User: The target is the bacterial UPF0291 protein Ccel_0587: MEKSRIERLNELAKKAKSGSLTSSELAERDKLRKEYIEAFRANLKATLDNTVIVDADGNRKSLRKDN

The starting design is a 94-residue minibinder: NHDAGKKNFTVELPFHGLGLDFTQRVPVRAKSLAEVIRKVKRLERVFEEADRLLAAQIAAADQEPPAPNGEDVGEQIARRVMRTLLRRIERVLN

The two are predicted to dock like this:
Amino acid sequence: MEKSRIERLNELAKKAKSGSLTSSELAERDKLRKEYIEAFRANLKATLDNTVIVDADGNRKSLRKDN
Amino acid sequence: NHDAGKKNFTVELPFHGLGLDFTQRVPVRAKSLAEVIRKVKRLERVFEEADRLLAAQIAAADQEPPAPNGEDVGEQIARRVMRTLLRRIERVLN
């Protein structure tokens, strides 16, 4: 998820605290929240794909498919 | 003694993106590499459930009194989710 979209999400949160959001802004916030959740899940899948197991002798086993 | 024959392993979990840049290293005692691999594979369910955990934290934030300014709401939520996930990861691996 792009940094500008994260910053826009924070803008909408700030506006909601100091006033109210229009119906268009509420829809935009809901869309950006969904995008953030999907990006977070994708990053966790990448974490698991890049996991390494190191044994007591220092041998490394990567769990990536292309290894 | 169920610890008999267990060896020391380290599981390295790299977290990058969305403000994260660290590798969590989890010590694991197990009888074999195959056992550690099976434990790590169980993390798929933990990570699949992470979007539900994130959505629950977002919903909880909407129902709470406003935090000051709100400009770091997304980072607060991500930190809370990661704390819970790391705790769950350690339970699954140990």

Where does it sit?

Model: The binder's first strand pairs with a target strand around Val52 and Val54. Its helices cover a largely hydrophobic helical face that includes target Ile37, Phe40, Leu44 and Leu48. All structures and binding outcomes here are computed, not measured.

User: Binder Glu12 pairs its backbone with target Val52, touches Val54 and forms a salt bridge with Arg60. Does Glu12Trp leave binding intact?

Model: Yes, predicted binding is essentially untouched. Tryptophan keeps the backbone bond and lies against all three target residues, perhaps offsetting the lost salt bridge. The starting design remains the template, the best so far, on which each round builds.

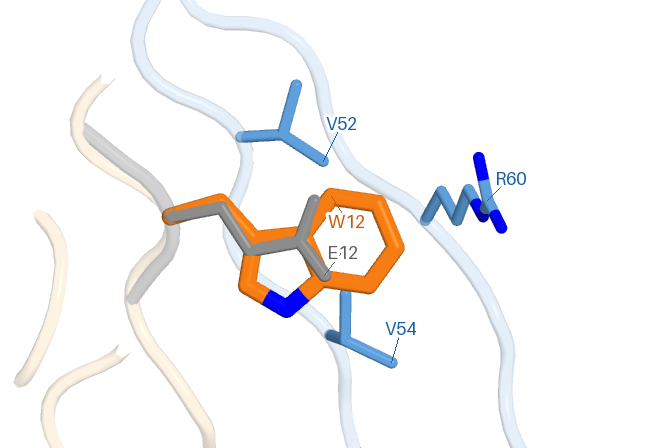
Glu12Trp, with the old side chain gray, the new one orange, and target Val52, Val54 and Arg60 blue. The close-ups each come from a single predicted structure, whose polar contacts are dashed; the text goes by what most predictions agree on, which may be fewer bonds.

User: Binder loop residue Asn69 has no lasting target contact. True or false: Asn69Thr would favor binding.

Model: False; predicted binding is unaffected. Threonine finds no steady partner either, and the template stays.

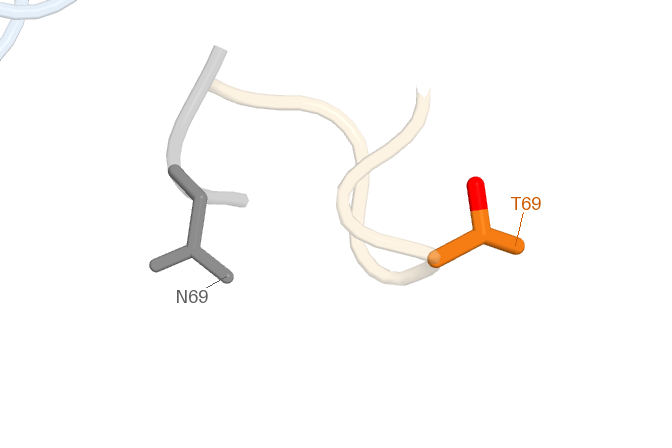
Asn69Thr, with the old binder overlaid on the new pose and no target residue close enough to draw.

User: In the binder strand, Pro14 touches target Asn50 and hydrogen-bonds through its backbone to Thr47. Is binding stronger or weaker with Pro14Asp?

Model: Neither; it is predicted to be about equal. The backbone bond survives, the Asn50 contact goes, and binder Val40 now meets target Thr51. The template keeps proline.

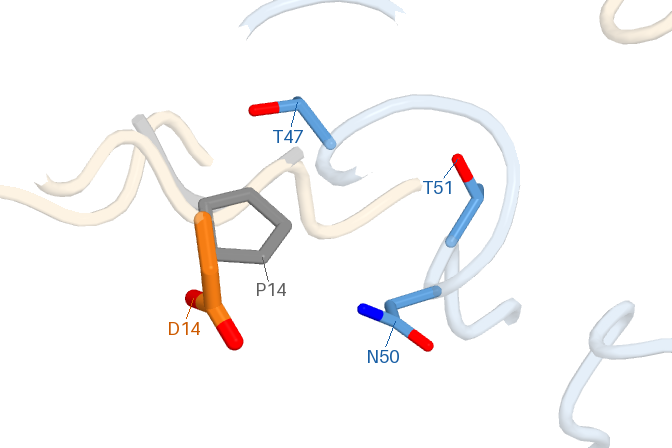
Pro14Asp beside target Thr47, Asn50 and Thr51.

User: The backbone of binder loop residue Glu71 hydrogen-bonds to target Asn10. Does Glu71His give better affinity than the template?

Model: No, predicted affinity is about equal. Histidine only grazes Asn10, so the lost bond probably contributes little.

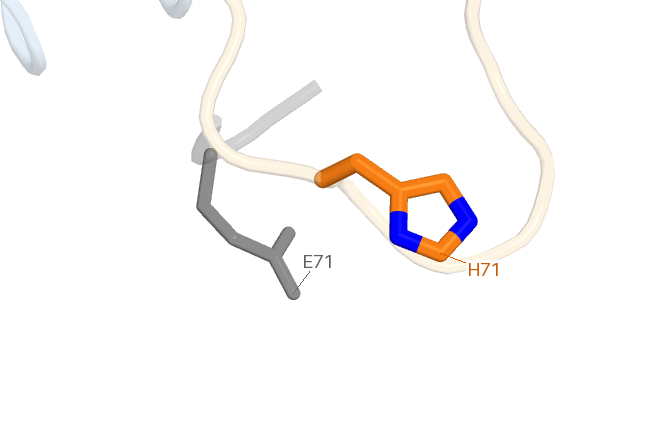
Glu71His, with the old binder overlaid on the new pose and no target residue within drawing range.

User: Binder Lys31 lies in a loop without steady target contact. Does Lys31Leu leave binding intact?

Model: Yes, modelled binding is essentially unchanged. Leucine also makes no lasting contact, so its hydrophobic surface apparently has nothing on the target to cover.

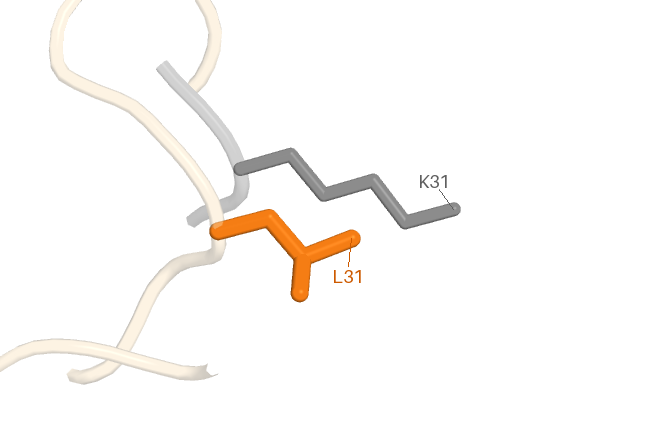
Lys31Leu, with no target residue near enough to show.

User: Asp51, in the binder's first helix, rests against target Arg41 and forms a salt bridge with it. True or false: Asp51Ile would favor binding.

Model: True, predicted binding improves, and this becomes the template. Isoleucine gives up the salt bridge but packs against target Phe40, Arg41 and Leu44, while binder Ala55 gains contact with target Ile37. This largely nonpolar patch probably suits a hydrocarbon better than a carboxylate, which is costly to remove from water.

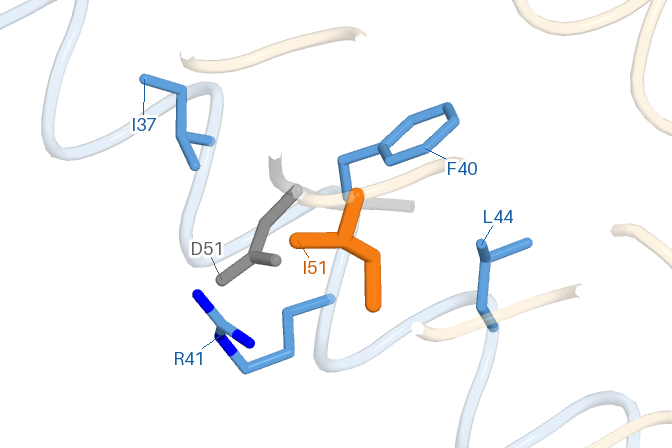
Asp51Ile among target Ile37, Phe40, Arg41 and Leu44.

User: In this template, binder Glu71 has no steady target contact. Is binding stronger or weaker with Glu71Arg?

Model: Neither, according to the prediction. Arginine merely brushes target Asn10 and Ala13. Even reversing the charge makes little difference, suggesting a peripheral position.

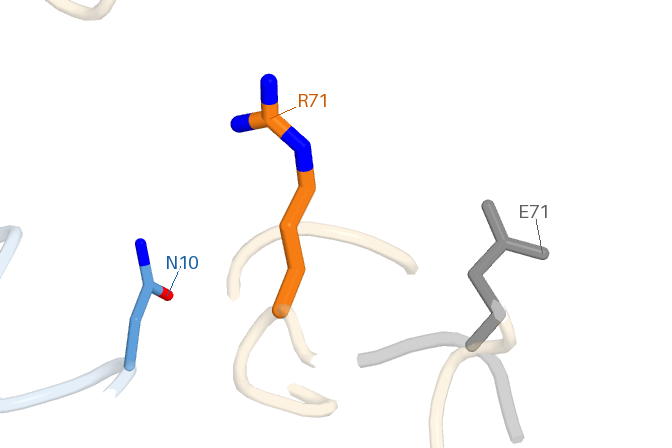
Glu71Arg near target Asn10, with the old binder overlaid on the new pose.

User: Ala78, in the binder's second helix, touches target Tyr36. Does Ala78Leu give better affinity than the template?

Model: Yes, predicted affinity is better, and the edit is carried forward. Leucine contacts target Phe40 instead, probably filling space around the ring that alanine cannot reach. Elsewhere, binder Glu48 and Asp72 form salt bridges with target Arg41 and Lys14, respectively. Target Lys17 trades its contact with binder Pro66 for a hydrogen bond to the backbone of binder Glu64. These shifts may contribute too.

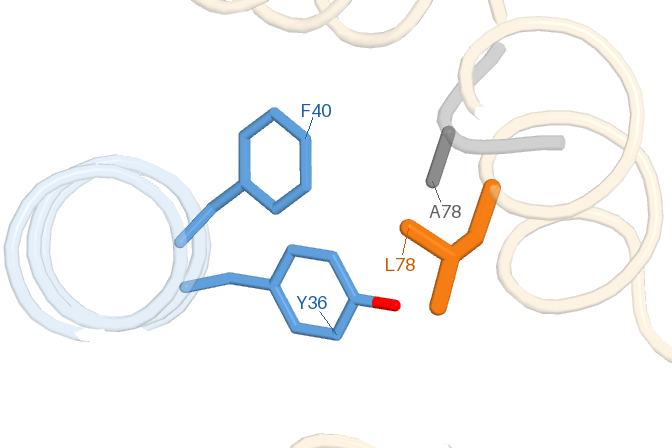
Ala78Leu beside target Tyr36 and Phe40.

User: Binder Ile51 sits against target Phe40, Arg41 and Leu44. Does Ile51Met leave binding intact?

Model: No, it impairs predicted binding, so isoleucine stays. Methionine touches target Ile37 and Arg41 but leaves Phe40 and Leu44, and binder Leu85 also loses target Leu44. Hydrophobicity alone seems insufficient: compact, branched isoleucine probably fits better than a long, flexible chain.

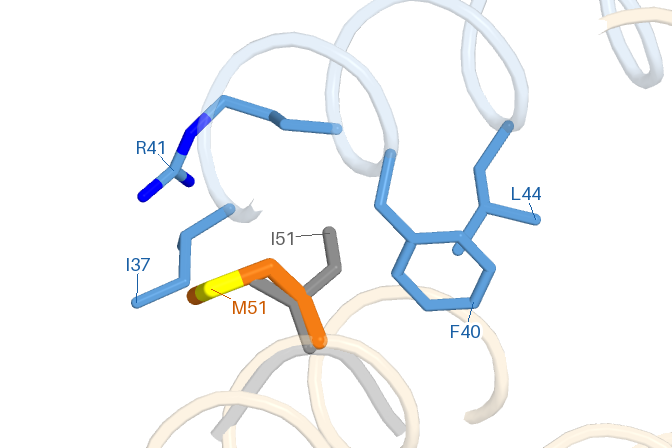
Ile51Met among target Ile37, Phe40, Arg41 and Leu44.

User: Binder Pro14 still contacts target Thr47 and Asn50. True or false: Pro14Leu would favor binding.

Model: False; computed binding is about the same. Like aspartate, leucine keeps the backbone bond to Thr47 and loses Asn50, suggesting that the proline ring is dispensable.

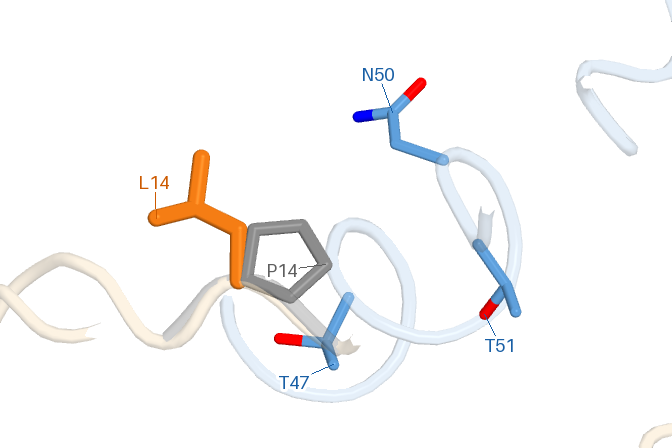
Pro14Leu beside target Thr47, Asn50 and Thr51.

User: Binder strand residue Thr10 pairs backbone to backbone with target Val54. Is binding stronger or weaker with Thr10Glu?

Model: Neither; the predictions are about level. Glutamate makes the same bond, which does not involve the side chain.

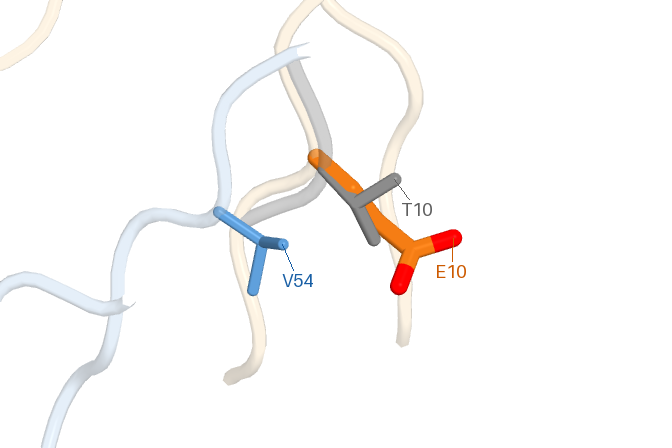
Thr10Glu next to target Val54.

User: Binder Glu12 retains its contacts with target Val52, Val54 and Arg60. Does Glu12Asn give better affinity than the template?

Model: No, expected affinity is about equal. Only the backbone bond to Val52 remains here, while binder Ile37 gains contact with target Lys61. Taken with the tryptophan round, this suggests the salt bridge is optional.

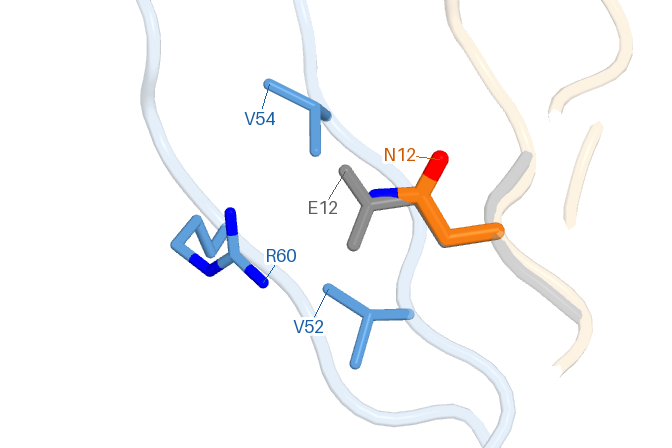
Glu12Asn beside target Val52, Val54 and Arg60.

User: Gly74, in the binder's second helix, only skims target Asn10 and Tyr36. Does Gly74Asn leave binding intact?

Model: Yes, and it improves predicted binding, so it joins the template. Asparagine rests on target Leu9 and hydrogen-bonds to target Asn10, which also gains a bond from binder Glu75. Binder Ile58 loses target Ile37, and binder Asp62 loses its salt bridge to target Arg33. The new contacts, made where glycine offers no side chain, plausibly outweigh those losses.

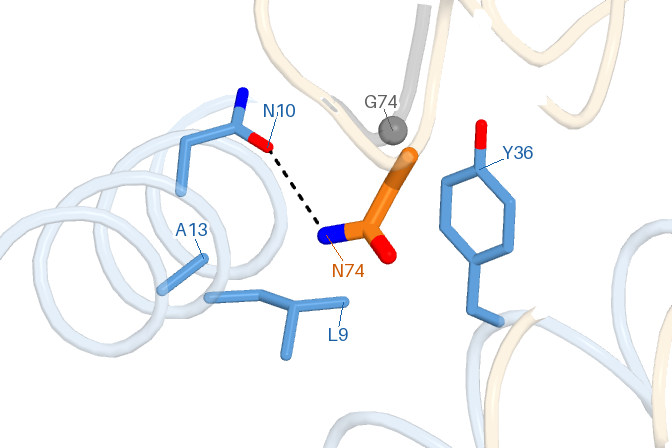
Gly74Asn among target Leu9, Asn10, Ala13 and Tyr36.

User: Binder strand residue Val11 lightly brushes target Thr51, Val52 and Ile53. True or false: Val11Leu would favor binding.

Model: False; predicted binding is unaffected. The longer leucine settles against target Thr51 and Ile53, but binder Glu44 loses target Leu48, so gain and loss may cancel.

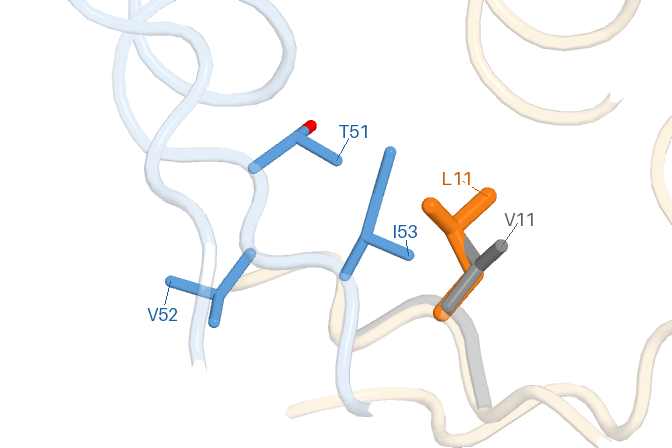
Val11Leu beside target Thr51, Val52 and Ile53.

User: On the same binder strand, Phe15 lies against target Leu44 and Thr47. Is binding stronger or weaker with Phe15Val?

Model: Neither; modelled binding is about equal. Valine loses Leu44 and scarcely reaches Thr47. The contacts do not explain why this costs so little.

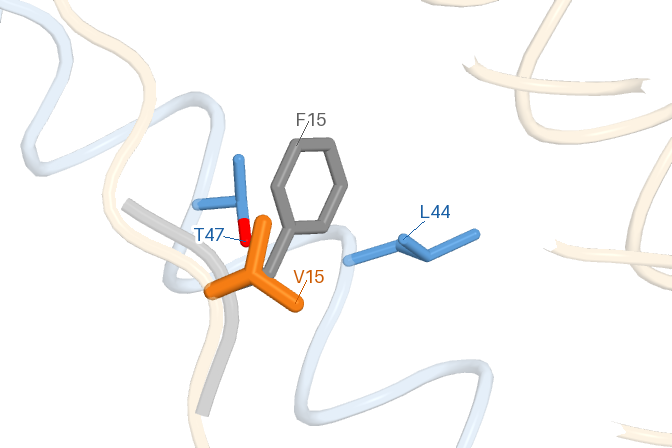
Phe15Val near target Leu44 and Thr47.

User: Binder strand residue Phe9 touches target Ile53 and Asp55. Does Phe9Leu give better affinity than the template?

Model: No, predicted affinity is about equal. Leucine keeps both contacts, so an aromatic ring appears unnecessary. The template is unchanged.

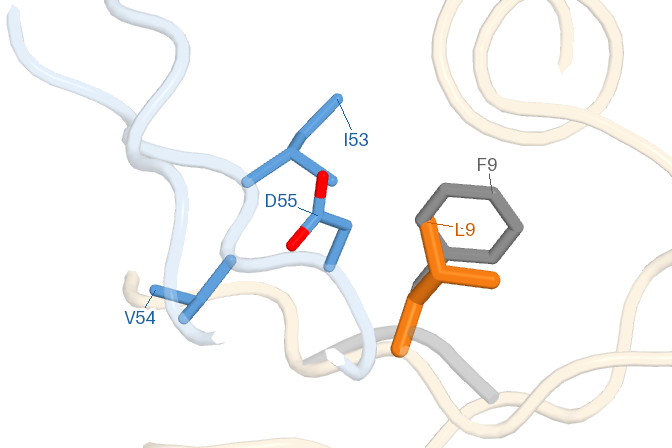
Phe9Leu beside target Ile53, Val54 and Asp55.

User: Which design ranks best overall?

Model: The Asp51Ile/Gly74Asn/Ala78Leu variant, which is predicted to bind far better than the start: NHDAGKKNFTVELPFHGLGLDFTQRVPVRAKSLAEVIRKVKRLERVFEEAIRLLAAQIAAADQEPPAPNGEDVNEQILRRVMRTLLRRIERVLN

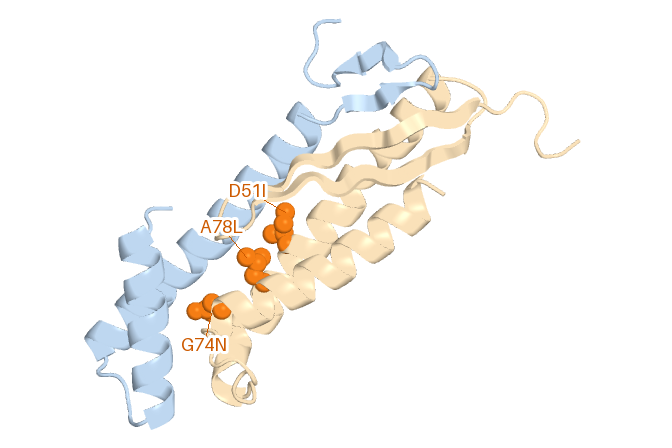
The final complex, with the target pale blue, the binder pale orange, and the Asp51Ile/Gly74Asn/Ala78Leu side chains as orange spheres.

User: What does this target want from a binder?

Model: The predictions favor close hydrophobic packing over target Phe40 and Leu44, with isoleucine at binder position 51 and leucine at 78. Binder Phe47, Leu54, Val81, Met82 and Leu85 complete that surface, though no edit tests them. Near target Leu9 and Asn10, the predictions favor asparagine at binder position 74, a small polar side chain that can both pack and hydrogen-bond.

Binder positions 10, 12 and 14 hold target Val54, Val52 and Thr47 through backbone bonds and tolerate every side chain tried. The other strand edits, and those at binder loop positions 31, 69 and 71, bring no predicted gain. The choices to avoid are aspartate or methionine at binder position 51, and residues as small as glycine at 74 or alanine at 78, which appear to leave useful target surface uncovered.